Scientist: A loop phenylalanine sticks out from our target, a DUF4843 domain-containing protein from Chitinophaga, and a nanobody is modelled around it.

The target sequence is MKIFPIYFLLLTALVTGCAKSELLHYTEESNVFFSYTRFSTNYDTIMINFAFQGNRTEDSAGFYVNLLGKVTPDNRLFNMTADQSSTAVADKHYRLPVNDSLFIPANANQKLVPVKILRPADLREKTVSLFLKLSPNNNFQTNMSVFNAAATDVISATNLEIIIQDILPKPDLWDNNTSALGAYSRKKLELLVANQSLLLAKFYAGTLYSTTQLTNYSRQFQTYLNNQKNAGKTITEEDGTEMKMGSAVQ

The starting nanobody is QVQLVESGGGLVQAGGSLRLSCAASGRTVSDDDMGWFRQAPGKEREFVAVVFSDGVNKDYAHSVKGRFTISRDNAKNTVYLQMNSLKPEDTAVYYCAVEIPEEDDYREKYWGQGTQVTVSS

Backbone model:
Amino acid sequence: MKIFPIYFLLLTALVTGCAKSELLHYTEESNVFFSYTRFSTNYDTIMINFAFQGNRTEDSAGFYVNLLGKVTPDNRLFNMTADQSSTAVADKHYRLPVNDSLFIPANANQKLVPVKILRPADLREKTVSLFLKLSPNNNFQTNMSVFNAAATDVISATNLEIIIQDILPKPDLWDNNTSALGAYSRKKLELLVANQSLLLAKFYAGTLYSTTQLTNYSRQFQTYLNNQKNAGKTITEEDGTEMKMGSAVQ
Amino acid sequence: QVQLVESGGGLVQAGGSLRLSCAASGRTVSDDDMGWFRQAPGKEREFVAVVFSDGVNKDYAHSVKGRFTISRDNAKNTVYLQMNSLKPEDTAVYYCAVEIPEEDDYREKYWGQGTQVTVSS
């Protein structure tokens, strides 16, 4: 896969026809910019959904801060901060690396930055965003705001979004199978998947389970629920009501 | 070392469908990005589709969006490409790929040997 060309975006002063001497000195100034490349495609957004990660309590969102300019024999700090528009909360949803670790290494042109991502319970009810921003400092400018549009989108080079969630939405197949599955709940889906040794991702990857398969799994799971109830271990929904599959498997 | 073996290619008429499979061995790839590239005669290898390591998030080349569907079955260590509404322009050698995160420095991509898809008008 070819690397898409990187284009510099000059400040808007050129558009207004202001004096050229007010332009930034971009030809000799070192710049830093984000990159997040997956499968040879550049993205300005990282998605973390814990709902598909089992019982993991942490993850890491890794991305690069890159140098445009000459490498030097010194470590050079860059200024990366969480923007105030972020809905993610420090030490609750994420932890940034310590500031002293945020540098372009000596004789290198990039730094891998790992942001720790945490799994607090509020993520089950809401999605939060961490907006990271590169700002100028004594070492670097941040004049790169656009990557190559040939990747089908204009993407930011000095802003990066990390979306954090723990949400398992109702699968599309559910509404056509409620006679077997009953009302949707995340707890029901997770327990069904565990009990019948299913693949959670198959519920979201098109029509991979037939109606007959879903009915058979639902019948077996209903038997399990009945056995737990008879043993004094009634399995309930989060609202305290007894968990039941659909009317067809009762 | 991971090895990737594609299957399911062949000759099909325009408007038809094919399903490609890619079985991985030598490594459990459930935590890796996997997908498909293709190379038409005289062209560079181009991205087609990826399913990311979470097993749910996916991306497609604009030229195939809405016609191709990628999926994975981690129990079989296999990724699939369902190709519908095939066009002569889809004629290419299709390569399976896995991109494995390495410590500290980069993500390394490994390739299968490819499978020919030919779409006749």

How do they meet?

Colleague: Every structure and outcome here is computed rather than measured, so real binding may differ. Numbering runs sequentially along each chain, without an antibody scheme. That ring, target Phe39, lies against the binder's framework residues Phe37 and Phe47, its CDR2 residue Val50, and its CDR3 residues Ala97 and Glu99. Next door, target Arg38 forms a salt bridge with binder Asp33.

Scientist: The first step makes two binder substitutions, G35V in CDR1 and D105L in CDR3. Gly35 grazes target Phe39, and Asp105 grazes target Tyr64. Is the pair affinity-enhancing, affinity-reducing or neutral?

Colleague: Affinity-reducing, by prediction, so the starting design remains the current lead. No reliable pose emerges. Valine may crowd Phe39, but either substitution could be responsible.

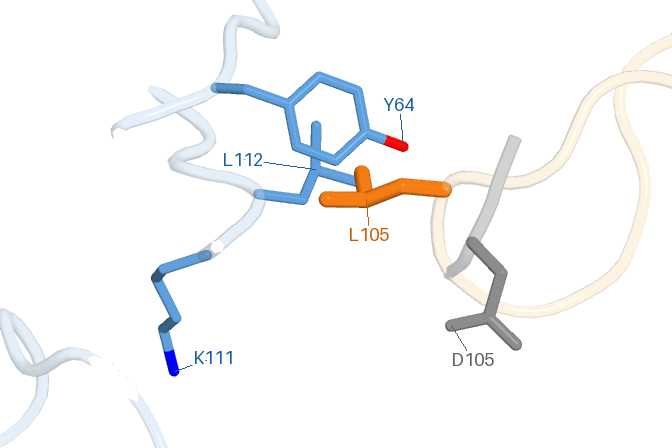
D105L overlaid on the earlier pose, with the old side chain gray, the new one orange, and target Tyr64, Lys111 and Leu112 blue. Only one of the repeated predictions is pictured each time, with dashes for its possible hydrogen bonds; a bond that most other predictions lack is treated as absent in the text.

Scientist: Next come D105K and K109S, both in CDR3. Asp105 skims target Tyr64, while Lys109 hydrogen-bonds to target Ser40. Does this variant outperform the current lead?

Colleague: No, it is predicted to underperform and is dropped. Its placement is uncertain. Serine may be too short to reach Ser40, though that effect isn't isolated.

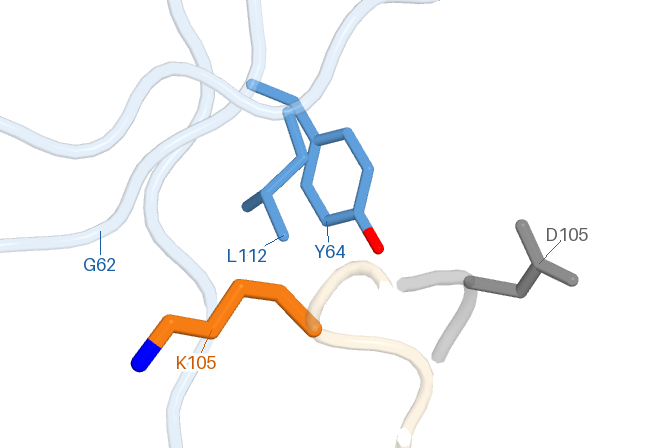
D105K overlaid on the earlier pose, with target Gly62, Tyr64 and Leu112.

Scientist: Binder Asp33, in CDR1, pairs with target Arg38. Binder Glu99 rests on target Phe39 and hydrogen-bonds to its backbone. How do D33A and E99I together change binding?

Colleague: They erode predicted binding and are set aside. The model finds no convincing arrangement. Neither new side chain can form a salt bridge or hydrogen bond, so two polar anchors probably disappear at once.

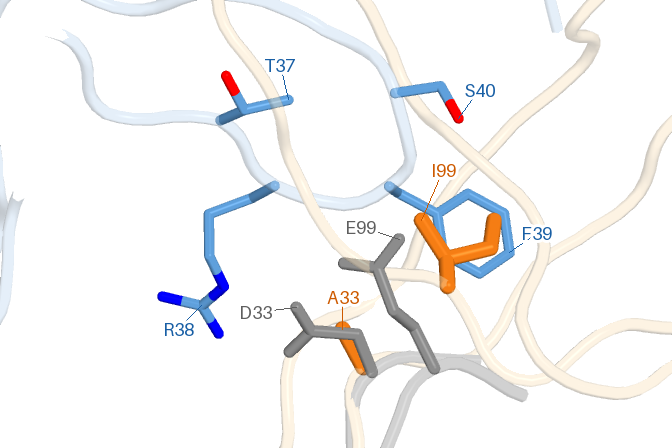
E99I and D33A overlaid on the earlier pose, with target Thr37, Arg38, Phe39 and Ser40.

Scientist: Gly55 in CDR2 just brushes Ala201 on a target helix. Does G55D improve or worsen binding?

Colleague: Neither; the prediction looks neutral, and glycine stays. Aspartate does settle against Ala201, but a methyl group presumably offers a carboxylate little.

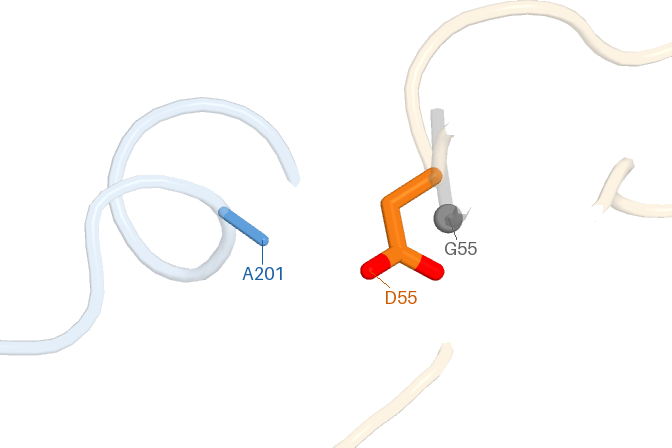
G55D with target Ala201.

Scientist: What happens with G35E and D105N, replacing the residues that lightly touch target Phe39 and Tyr64?

Colleague: Predicted binding deteriorates sharply, so neither is kept. There is no trustworthy pose to inspect. Burying a charge beside Phe39 could be costly, and both variants that enlarge Gly35 lose, although both also alter position 105.

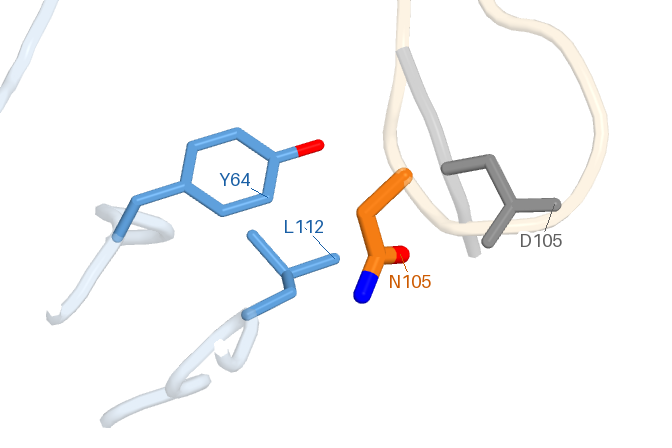
D105N overlaid on the earlier pose, with target Tyr64 and Leu112.

Scientist: Ser53 in CDR2 has marginal contact with target Arg38, as Val98 in CDR3 does with target Phe39. How would binding shift with S53E and V98Y?

Colleague: It is expected to weaken, and the current lead stands. An acid near arginine sounds attractive, but no dependable pose supports a new salt bridge. The bulky tyrosine might disturb the base of CDR3; the two effects can't be separated.

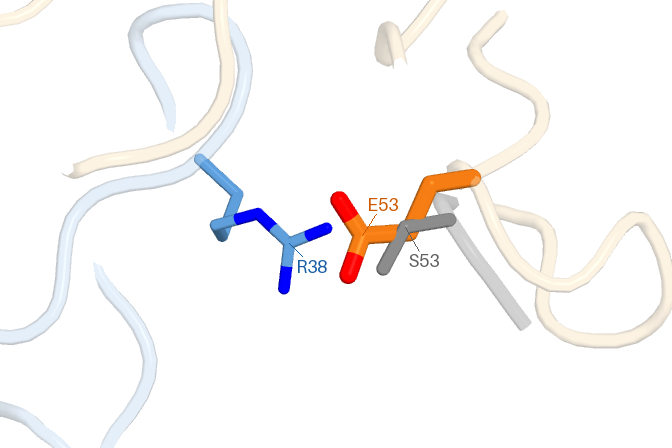
S53E with target Arg38.

Scientist: How would you categorise E99S alone, replacing the glutamate that holds target Phe39 by packing and a hydrogen bond?

Colleague: Affinity-reducing in the model, so Glu99 stays. The docking becomes uncertain. Serine probably cannot reach the target backbone or cover the ring as glutamate does.

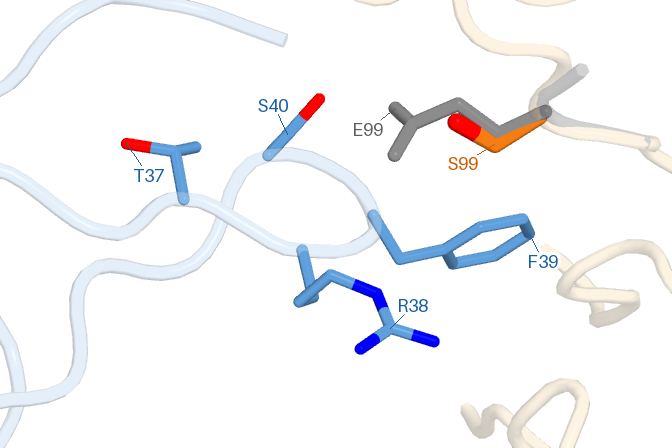
E99S overlaid on the earlier pose, with target Thr37, Arg38, Phe39 and Ser40.

Scientist: Binder Ala97 sits against target Phe39. Does A97V outperform the current lead?

Colleague: No, its computed binding is worse, and it is discarded. Without a credible pose I can only infer that the space beside the ring is too tight for two more methyl groups.

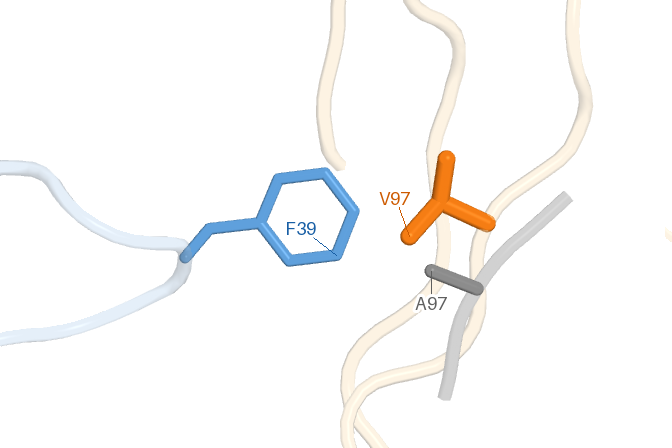
A97V with target Phe39.

Scientist: Binder Val50 and Ala97 both line the pocket for that ring. Briefly, what do V50G and A97T do?

Colleague: They erode modelled binding, and neither carries forward. The complex is poorly defined. Glycine may remove a pocket wall, while branched threonine may crowd the ring as proposed for valine at 97.

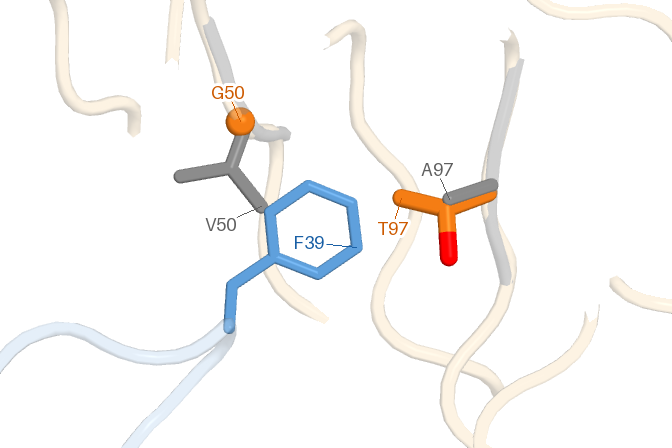
V50G and A97T overlaid on the earlier pose, with target Phe39.

Scientist: And V50L alone, at that same contact with target Phe39: does it improve or worsen binding?

Colleague: It worsens predicted binding, so valine remains. Again the placement is unreliable. Leucine is also hydrophobic, which suggests that size and shape matter here.

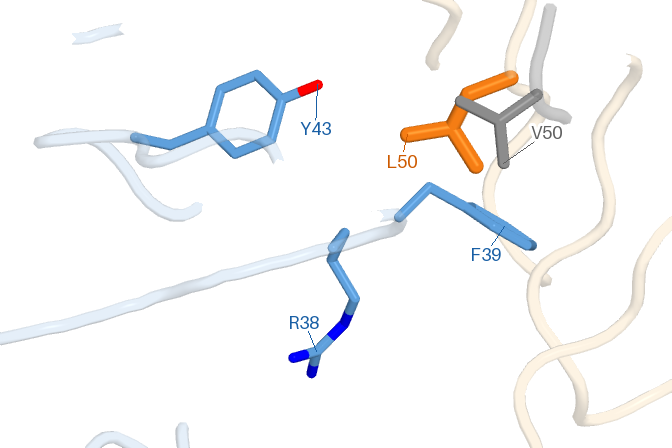
V50L with target Arg38, Phe39 and Tyr43.

Scientist: What happens when the binder carries only D105G, removing the side chain that grazes target Tyr64?

Colleague: Predicted binding improves, and this becomes the current lead. Gly105 only brushes target Leu112, so contacts don't explain the gain. Shedding charge or bulk may let CDR3 lie more comfortably beside the target's strands.

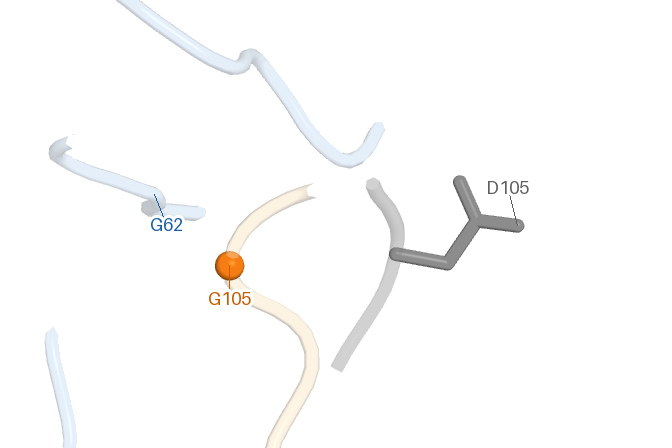
D105G with target Gly62, the old binder overlaid on the new pose.

Scientist: Binder Glu99 still lies on target Phe39 and bonds to its backbone. How would binding shift with E99D?

Colleague: It would likely weaken, the model says, so the current lead is unchanged. No firm pose results. Aspartate keeps the charge but is one methylene shorter, suggesting that reach matters.

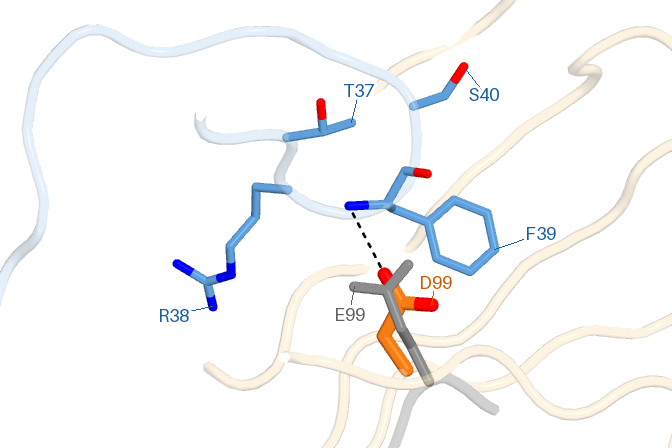
E99D with target Thr37, Arg38, Phe39 and Ser40.

Scientist: This step combines E99D, at that Phe39 contact, with P101K in CDR3, where proline has no consistent target partner. Which category?

Colleague: Affinity-enhancing, as computed, and both enter the current lead. Lys101 forms a salt bridge with target Asp59 and hydrogen-bonds to the backbone of target Ser60. Asp99 keeps glutamate's contacts with Phe39. Binder Phe47 now meets target Ser40, the backbone of binder Asp104 bonds to Ser60, and binder Lys109 switches from Ser40 to the Phe39 backbone. Since E99D alone loses, the credit goes to P101K, whose extra anchor plausibly compensates for the shorter acid.

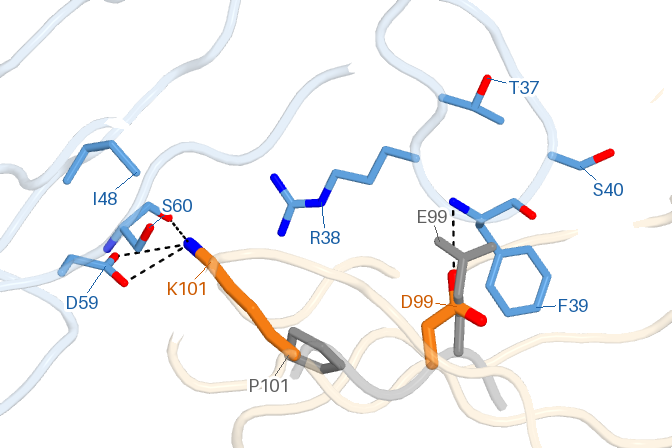
E99D and P101K with target residues including Arg38, Phe39, Asp59 and Ser60.

Scientist: Glu102 in CDR3 makes no lasting contact with the target. Does E102Y outperform the current lead?

Colleague: Yes, it does in the prediction, and it is carried forward. Tyr102 has no regular partner either, and the bond from binder Asp104 to target Ser60 disappears, so the contacts leave this unexplained. An effect on loop shape or charge is possible.

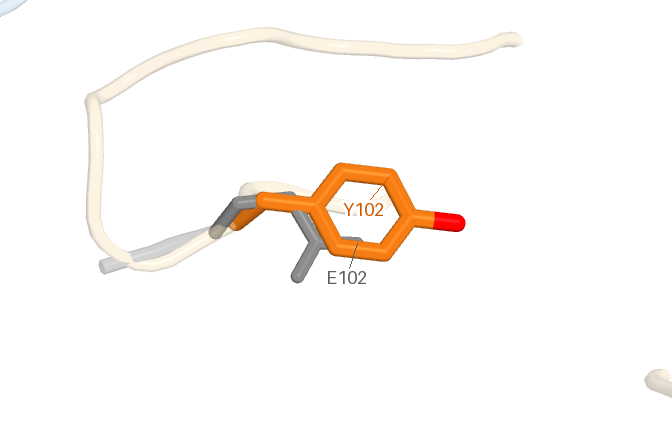
E102Y, with no target residue close enough to be drawn.

Scientist: Val56 in CDR2 nestles against target Phe52 and Tyr204, while binder Gly105 now skims target Ser60, Gly62 and Leu112. How do V56I and G105S change binding?

Colleague: They leave predicted binding about as it is, and neither is adopted. Ile56 keeps the same aromatic partners. Ser105 hydrogen-bonds to Ser60 and to the backbones of Ser60 and Gly62. Those bonds may merely repay the cost of displacing water, or the substitutions may offset each other.

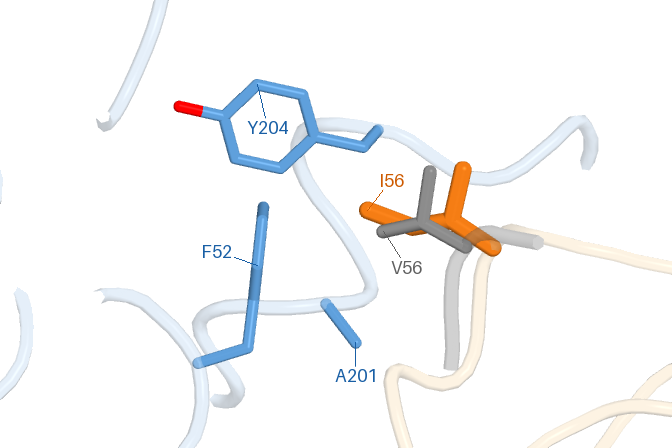
V56I with target Phe52, Ala201 and Tyr204.

Scientist: Lys58 in CDR2 has no persistent target contact, and binder Asp99 touches target Phe39 and bonds to its backbone. Do K58T and D99E improve or worsen binding?

Colleague: They improve computed binding, and both join the current lead. Thr58 finds no stable partner, and Glu99 keeps the Phe39 contacts. Binder Arg107 gains a hydrogen bond to target Tyr36, while the binder's own Asp59 loses one to target Tyr43. A benefit from glutamate's reach fits the earlier steps, but K58T may contribute too.

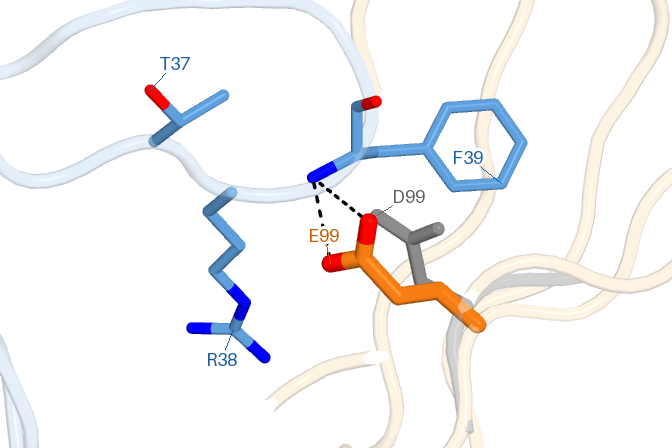
D99E with target Thr37, Arg38 and Phe39.

Scientist: Which design is best overall?

Colleague: That one, carrying K58T, P101K, E102Y and D105G, with Glu99 restored. It is predicted to bind far better than the start, with a confidently modelled interface.

Its sequence is QVQLVESGGGLVQAGGSLRLSCAASGRTVSDDDMGWFRQAPGKEREFVAVVFSDGVNTDYAHSVKGRFTISRDNAKNTVYLQMNSLKPEDTAVYYCAVEIKYEDGYREKYWGQGTQVTVSS

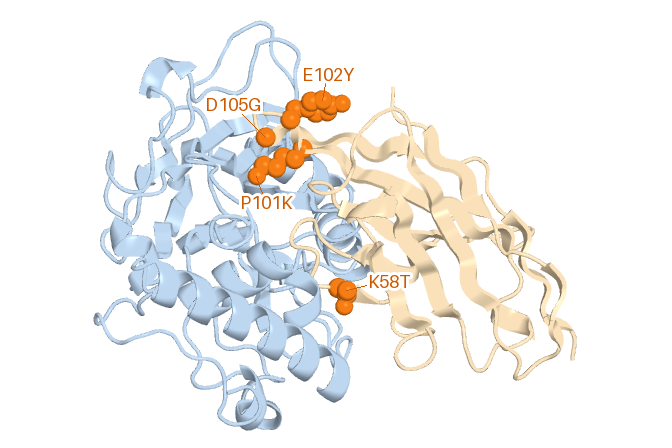
The whole final complex, with the target pale blue, the binder pale orange, and side chains that differ from the start as orange spheres.

Scientist: So what does this target want from a binder?

Colleague: The predictions favor a snug pocket for target Phe39: aromatic Phe37 and Phe47, compact Val50 and Ala97, and Glu99 and Lys109 bonding to the target backbone. Around it, binder Asp33 supplies an acid for target Arg38, helped by binder Phe52 and Ser53, while hydrophobic Val56 covers target Phe52, Ala201 and Tyr204. In CDR3 they favor lysine at 101 to reach target Asp59 and Ser60, a small uncharged residue at 105, and, for unclear reasons, tyrosine over glutamate at 102.

They argue against enlarging binder positions 50 or 97 and against shortening 99. More tentatively, since the evidence comes from paired substitutions, they discourage putting bulk or charge at 35 or stripping the polar anchors at 33 and 109.